# Recognition of a SPOR domain-containing protein by a nanobody

The starting design is a 112-residue nanobody that sits across several strands of its target, a SPOR domain-containing protein. All structures here are model-generated, and the effects on binding are predicted from them rather than measured.

Target: MLIRSQNKEVLVAFESLPNIEVSGRVISARRDMGWCCLLGEYSTKAKAMKVLDMIQEAYEEYKITCTFLTGFTGHRAIVESNDIQVNGFKELVKSFKKNMVFQMPEDSEVEA

Starting binder: EVQLVESGGGLVQAGGSLRLSCVASGIPLSNNYMAWYRQPPGNERDWVATIFDGRTNYADSVKGRFTVSRDNAKNTLYLQMNSLEPEDTATYYCWDLFYNIWGQGTLVTVSS

Here is the predicted structure of the unmutated complex.
Amino acid sequence: MLIRSQNKEVLVAFESLPNIEVSGRVISARRDMGWCCLLGEYSTKAKAMKVLDMIQEAYEEYKITCTFLTGFTGHRAIVESNDIQVNGFKELVKSFKKNMVFQMPEDSEVEA
Amino acid sequence: EVQLVESGGGLVQAGGSLRLSCVASGIPLSNNYMAWYRQPPGNERDWVATIFDGRTNYADSVKGRFTVSRDNAKNTLYLQMNSLEPEDTATYYCWDLFYNIWGQGTLVTVSS
Repeated sequence: MLIRSQNKEVLVAFESLPNIEVSGRVISARRDMGWCCLLGEYSTKAKAMKVLDMIQEAYEEYKITCTFLTGFTGHRAIVESNDIQVNGFKELVKSFKKNMVFQMPEDSEVEA
Repeated sequence: EVQLVESGGGLVQAGGSLRLSCVASGIPLSNNYMAWYRQPPGNERDWVATIFDGRTNYADSVKGRFTVSRDNAKNTLYLQMNSLEPEDTATYYCWDLFYNIWGQGTLVTVSS
């Protein structure tokens, strides 16, 4: 899963990050002592904590969808079906594409 | 080796002005995400102002009175504080997100 920063200028791979942390009002990612990336800034710590929960939920959904699509049943459904019979699978692929990138929300979009 | 050192604090009467300085050593300030925080006596640290990549943000309580700036040639972050009020009495700290480092603080006392 990719995360796009709040200012939309940075795109990071979630799986490459050893942590994502809240420091006061900001959410940042660190890989090691020499690398830090600002993901978002919020008006309160409570909003920043809510967004951290949203990142966790997005990754859980992404991993579930990814596991299903790479499963043997998913591959067989694509190979063995006519185009009409794969409509449920097409909707799943659309959902997966929607979940590949987590956009850090604007402060006004967060309720905490 | 990496240090932030605040200076310019002192006693000032209400309506007065002060300029705080934060000199960095061992790191360039460049376009790092940096902030000023303050800790009033007996209270928690409160956010005051942020500078990141030429953009600035302020807490509502200081907006229009305080200005954050940086001088990359002097490796120094500034906080210009105008129209000071007794409620501005606090120890002021400089913070760098990328290194997660704080200065030792400089005390500002505003007398009525």

Numbering is sequential along each chain. In the binder's CDR3, Leu97 lies against the target's Val26, Ser28, Cys36 and Leu38, Phe98 meets Cys36, and both hydrogen-bond to the target's Arg30 through their backbones. From CDR1, Tyr33 covers the target's Val26, Leu38 and Glu41, hydrogen-bonding to the last. The binder's Trp47, Phe52 and Trp95 rest on the target's Arg25, Leu38 and Ser23, respectively. Each design is compared with the baseline, the best design so far.

## Between the target's Arg30 and Glu41

Under N57L/L97F/N100K, the interface is predicted to become weaker. The replacements alter the well-embedded Leu97 and two marginal binder residues, Asn57 near the target's Glu41 and Asn100 near its Arg30. No reliable pose emerges to show which is responsible.

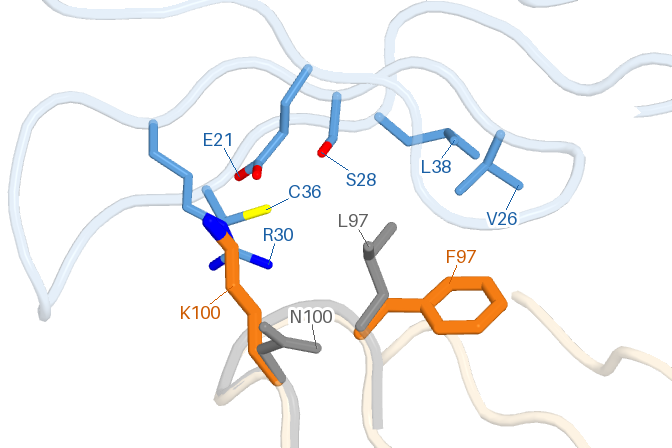
L97F/N100K laid onto the baseline pose, with old side chains gray, new ones orange and target residues, including Val26, Arg30 and Leu38, blue. In every panel, a dashed line is a polar contact in that particular model; the discussion ignores those that don't recur across predictions.

The N57L/N100K variant is also expected to bind worse. Since Leu97 stays, exchanging the two asparagines is enough for a loss, though their faint original contacts do not explain why.

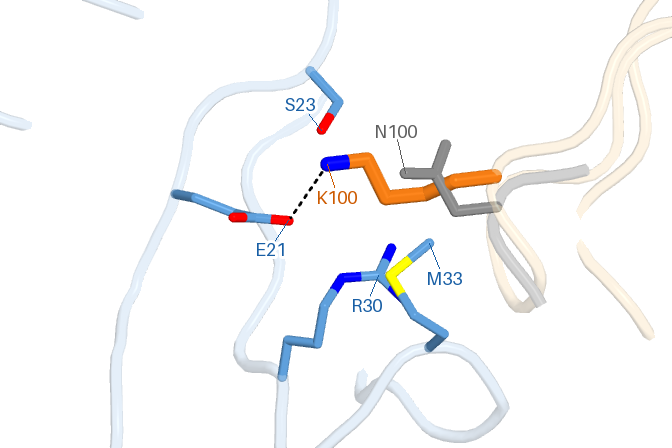
N100K beside the target's Glu21, Ser23, Arg30 and Met33.

If T50R/N100K is engineered into the binder, the target should find it an essentially unchanged partner, by prediction. Thr50 only grazes the target's Arg25 and Glu41, whereas Arg50 forms a salt bridge with Glu41. Lys100 pairs with the target's Glu21 and lies against its Arg30. The cost of stripping water from these charges may cancel their attraction. The starting design remains the baseline.

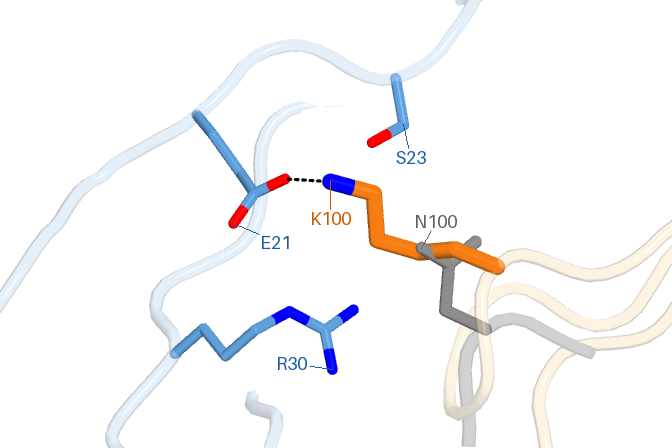
N100K with the target's Glu21, Ser23 and Arg30.

Under T50R/L97F/N100K, the modelled interface becomes far stronger, and this design is the new baseline. Only L97F separates it from the previous design, which isolates that replacement's benefit in this setting. Phe97 loses the backbone hydrogen bond to the target's Arg30 but keeps leucine's other partners and adds Cys37, so the broad ring probably covers the largely nonpolar patch more fully. Context seems to matter, since L97F does not rescue N57L/N100K.

Meanwhile, the binder's Arg50 bridges to Glu41, and Phe98 gains the target's Met33. Lys100 now lies on the target's Ser23 and hydrogen-bonds to Ser28, close to the like charge of Arg30.

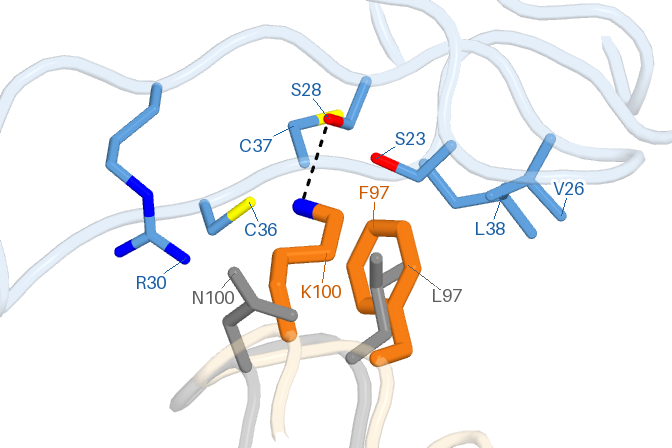
L97F/N100K among the target's Ser23, Val26, Ser28, Arg30 and Cys36 to Leu38.

## CDR1 and CDR2 beside the target's Leu38 and Glu41

The Y33F/R50H variant is predicted to bind far worse. Phenylalanine lacks the hydroxyl of Tyr33, and histidine is shorter than arginine and mostly neutral. The pose is uncertain, but losing both the hydrogen bond and the salt bridge to the target's Glu41 is a plausible cause.

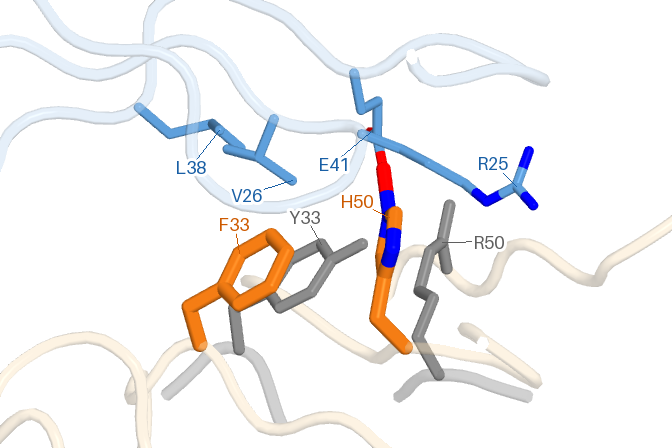
Y33F/R50H near the target's Arg25, Val26, Leu38 and Glu41.

If F52M/N57L is introduced, the target gains a tighter predicted partner, and both replacements join the baseline. Met52 rests on the target's Leu38 as Phe52 did, and Leu57, like Asn57, only skims its Arg25 and Glu41. Flexible methionine may fit more comfortably, but the unchanged contacts do not explain the gain, and neither replacement can claim it alone.

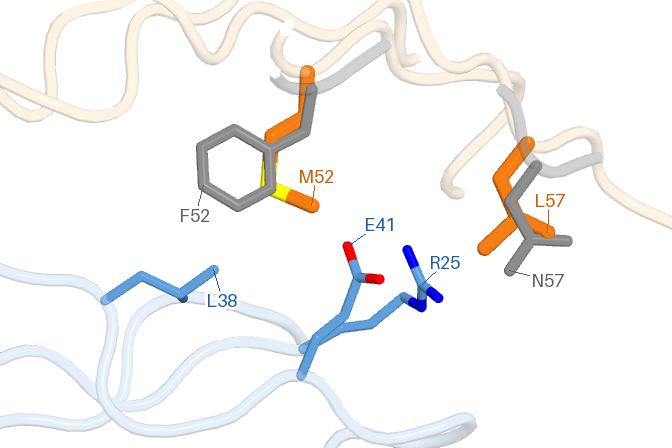
F52M/N57L beside the target's Arg25, Leu38 and Glu41.

Under Y33N/R50L, the computed interface becomes far weaker, with no dependable pose. Asparagine is probably too short to cover the target's Val26 and Leu38 as tyrosine does, and leucine cannot form a salt bridge. Both main partners of the target's Glu41 again change together, so their shares are unknown.

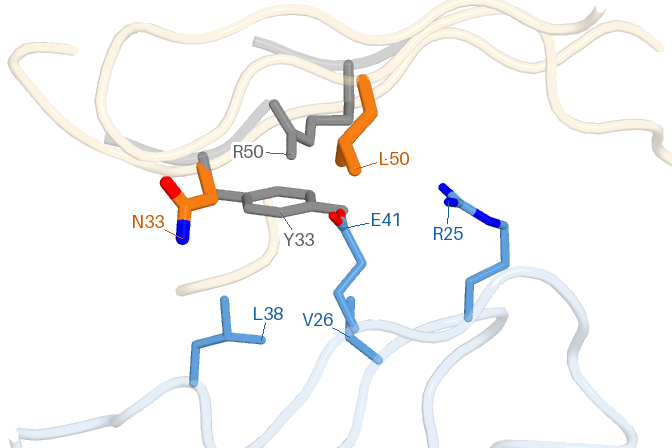
Y33N/R50L laid onto the baseline pose, with the target's Val26, Leu38 and Glu41.

## CDR3 and the target's Met33 loop

The L57F/F98G variant is expected to bind far worse. In the baseline, Phe98 lies along the target's Met33, Gly34, Trp35 and Cys36. Glycine removes that ring and loosens the backbone, a likely cost, although the binder cannot be placed reliably and the bulkier Phe57 may contribute.

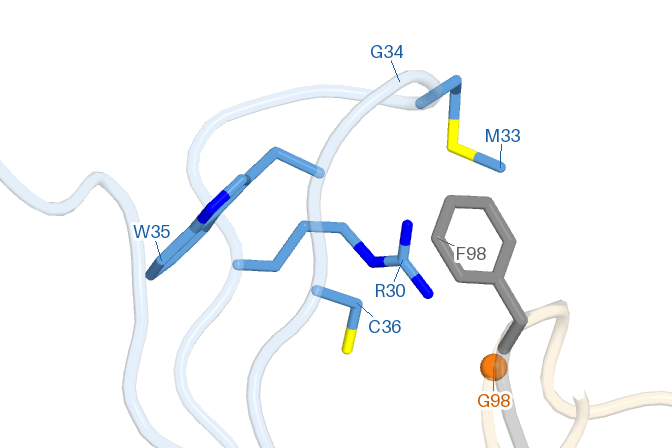
F98G laid onto the baseline pose, with the target's Arg30 and Met33 to Cys36.

If L57E/Y99G/K100Q is built in, the binder is predicted to be a far looser partner. Glu57 puts a negative charge near the target's Glu41, and Gly99 gives up tyrosine's contact with its Met33, while Gln100 preserves lysine's contacts with Ser23 and Ser28. Elsewhere, Phe98 loses the target's Trp35 and Cys36, and Arg50 approaches its similarly charged Arg25. Repulsion and lost packing apparently outweigh new contacts from the binder's Tyr37 to the target's Gly24 and Arg25.

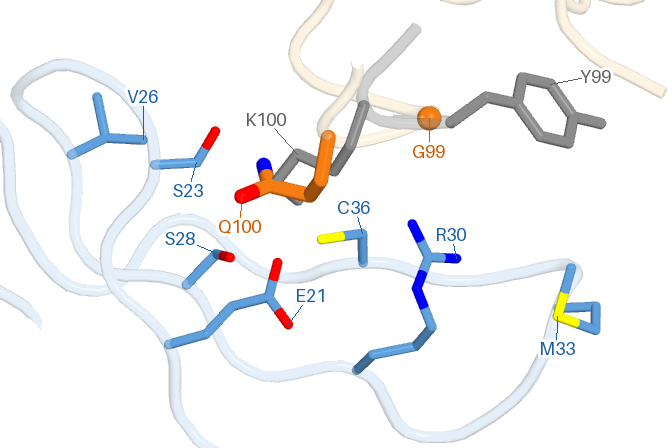
Y99G/K100Q near the target's Ser23, Ser28, Arg30 and Met33.

Under R50K/M52Y/F98Y, the interface is expected to become far weaker. Lysine keeps the charge but offers the target's Glu41 less reach than arginine. The tyrosines bring hydroxyls to positions that face its Leu38 and its Met33 to Cys36 stretch. Without a trustworthy pose, any of these could be at fault.

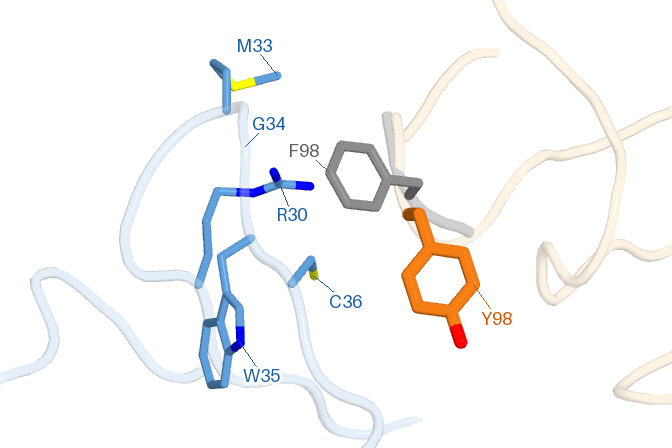
F98Y laid onto the baseline pose, beside the target's Arg30 and Met33 to Cys36.

The F97Y/Y99F variant binds far worse in the model. In effect, a hydroxyl moves from binder position 99, beside the target's Met33, to position 97 on the strands. Burying a polar group there could be costly, but the geometry is too uncertain to confirm it.

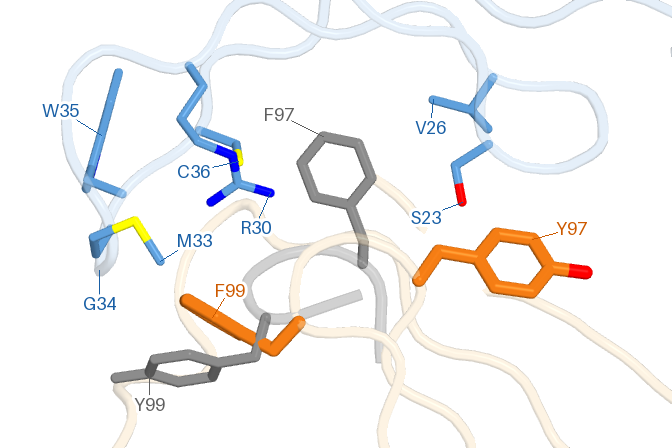
F97Y/Y99F with the target's Val26, Arg30, Met33 and Cys36.

If Y99W/K100D is engineered in, the target is expected to find the binder a much looser partner. Tryptophan enlarges the ring beside the target's Met33. Aspartate might suit its Arg30, yet could be repelled by Glu21 and lose lysine's contacts with Ser23 and Ser28. No clear pose distinguishes these possibilities.

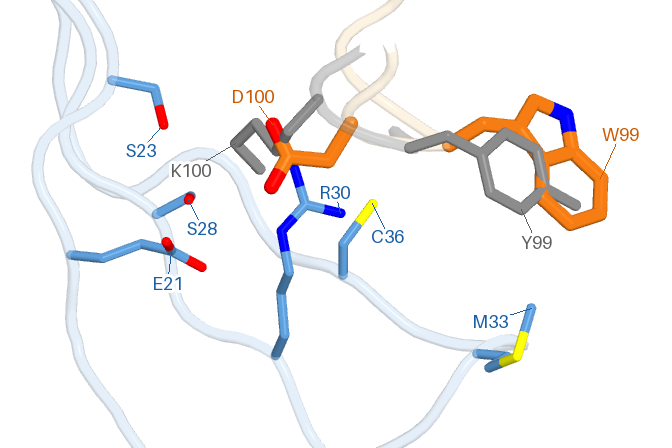
Y99W/K100D near the target's Glu21, Ser23, Ser28, Arg30 and Met33.

Under Y33W/F97H/Y99F, the predicted interface becomes far weaker, and its arrangement is unresolved. Tryptophan may not reproduce Tyr33's hydrogen bond to the target's Glu41, histidine offers the nonpolar patch a smaller, more polar ring, and binder position 99 loses its hydroxyl.

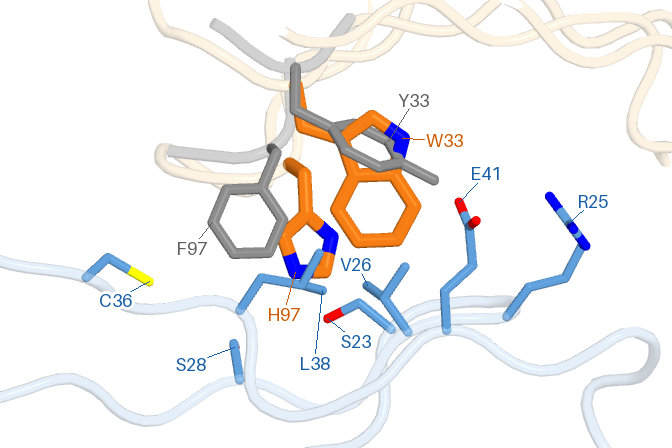
Y33W/F97H laid onto the baseline pose, with the target's Val26, Cys36, Leu38 and Glu41.

The F98Q/Y99F variant is computed to bind worse. Gln98 keeps the backbone hydrogen bond to the target's Arg30 and adds a bond to the backbone of Gly34, but the ring's packing is gone. Phe99 only brushes the target's Arg30 and Met33, Tyr33 loses its contact with Leu38, and Lys100 gains a salt bridge to the target's Glu21. The new polar contacts seem not to repay the lost packing.

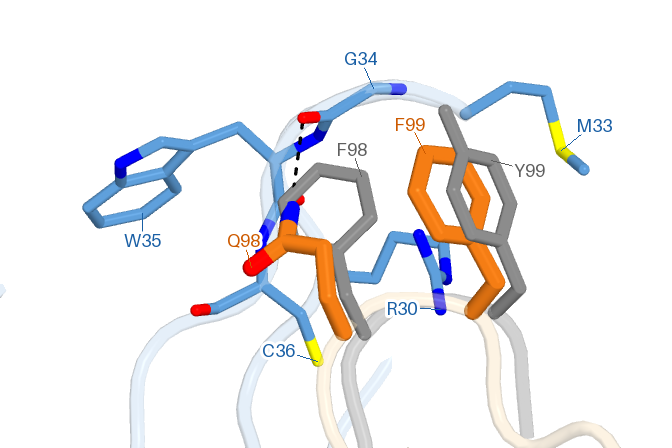
F98Q/Y99F beside the target's Arg30 and Met33 to Cys36.

## Binder position 97 on the target's strands

If F97L/F98E is introduced, the binder becomes a far looser predicted partner. Leu97 keeps the target's Val26, Cys37 and Leu38 but loses Ser28 and Cys36. Glu98 touches the target's Trp35 and bonds backbone to backbone with Cys36, giving up Arg30, Met33 and Gly34. The binder's Tyr99 also leaves Met33, while Lys100 pairs with the target's Glu21, meets Cys36 and trades packing for a hydrogen bond at Ser23. Again, polar contacts appear a poor substitute for aromatic coverage.

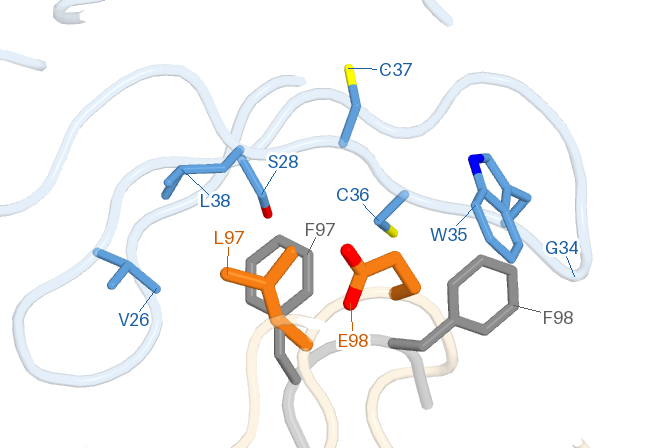
F97L/F98E among the target's Val26, Ser28 and Gly34 to Leu38.

Under F97W/F98Y, the modelled interface becomes far weaker, and no convincing pose is found. Both binder positions stay aromatic but grow larger and more polar, suggesting that at least one of their sites selects for more than a ring.

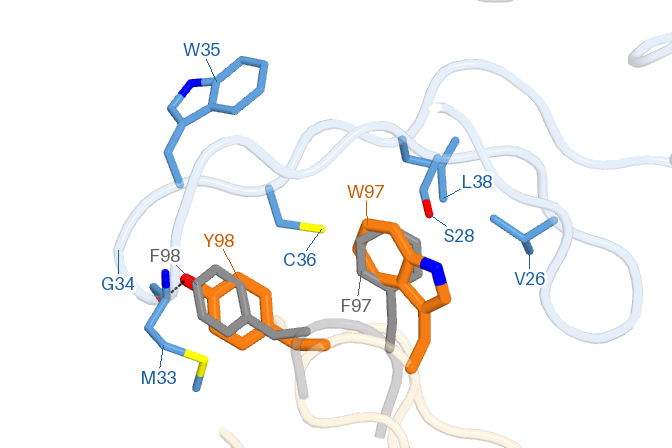
F97W/F98Y with the target's Val26, Met33, Trp35, Cys36 and Leu38.

The S30F/F97R variant is predicted to bind far worse. The binder's Ser30 makes no steady target contact, so the likelier cause is a charge placed where Phe97 covers the target's Val26 and Leu38. With no settled pose, an effect of Phe30 on CDR1 cannot be excluded.

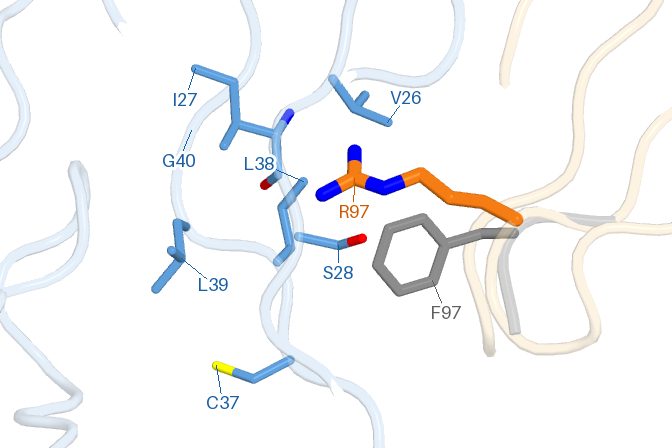
F97R laid onto the baseline pose, near the target's Val26, Ser28, Cys37 and Leu38.

## The whole interface

The best design carries T50R/F52M/N57L/L97F/N100K. It is predicted to bind far better than the start, with moderate confidence in its modelled interface.

Final binder: EVQLVESGGGLVQAGGSLRLSCVASGIPLSNNYMAWYRQPPGNERDWVARIMDGRTLYADSVKGRFTVSRDNAKNTLYLQMNSLEPEDTATYYCWDFFYKIWGQGTLVTVSS

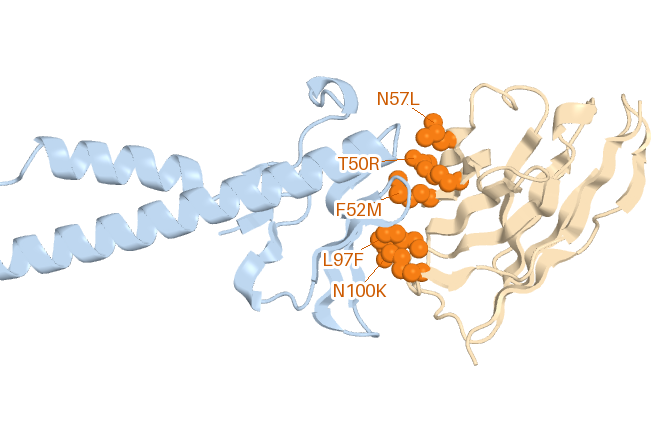
The final complex, with the target pale blue, the binder pale orange and side chains that differ from the start as orange spheres.

The predictions favor two adjacent phenylalanines in CDR3: Phe97, the best-supported choice, over the target's Val26, Ser28 and Cys36 to Leu38, and Phe98 along its Met33 to Cys36 stretch. They also favor meeting the target's Glu41 with a hydrogen bond from Tyr33 and a salt bridge from Arg50. Around this core, the preferred binder has the nonpolar pair Met52 and Leu57, Tyr99 against the target's Met33, and a long polar side chain, Lys100, reaching its Ser23 and Ser28. The binder's Trp47 and Trp95 keep their contacts but are never varied.

Most replacements come in groups, so the cautions are inferences. The predictions disfavor polar, charged or larger side chains at binder position 97, giving up phenylalanine at 98, disturbing both partners of the target's Glu41, and placing an acid beside it. On this surface they favor close nonpolar packing over extra polar contacts gained at its expense.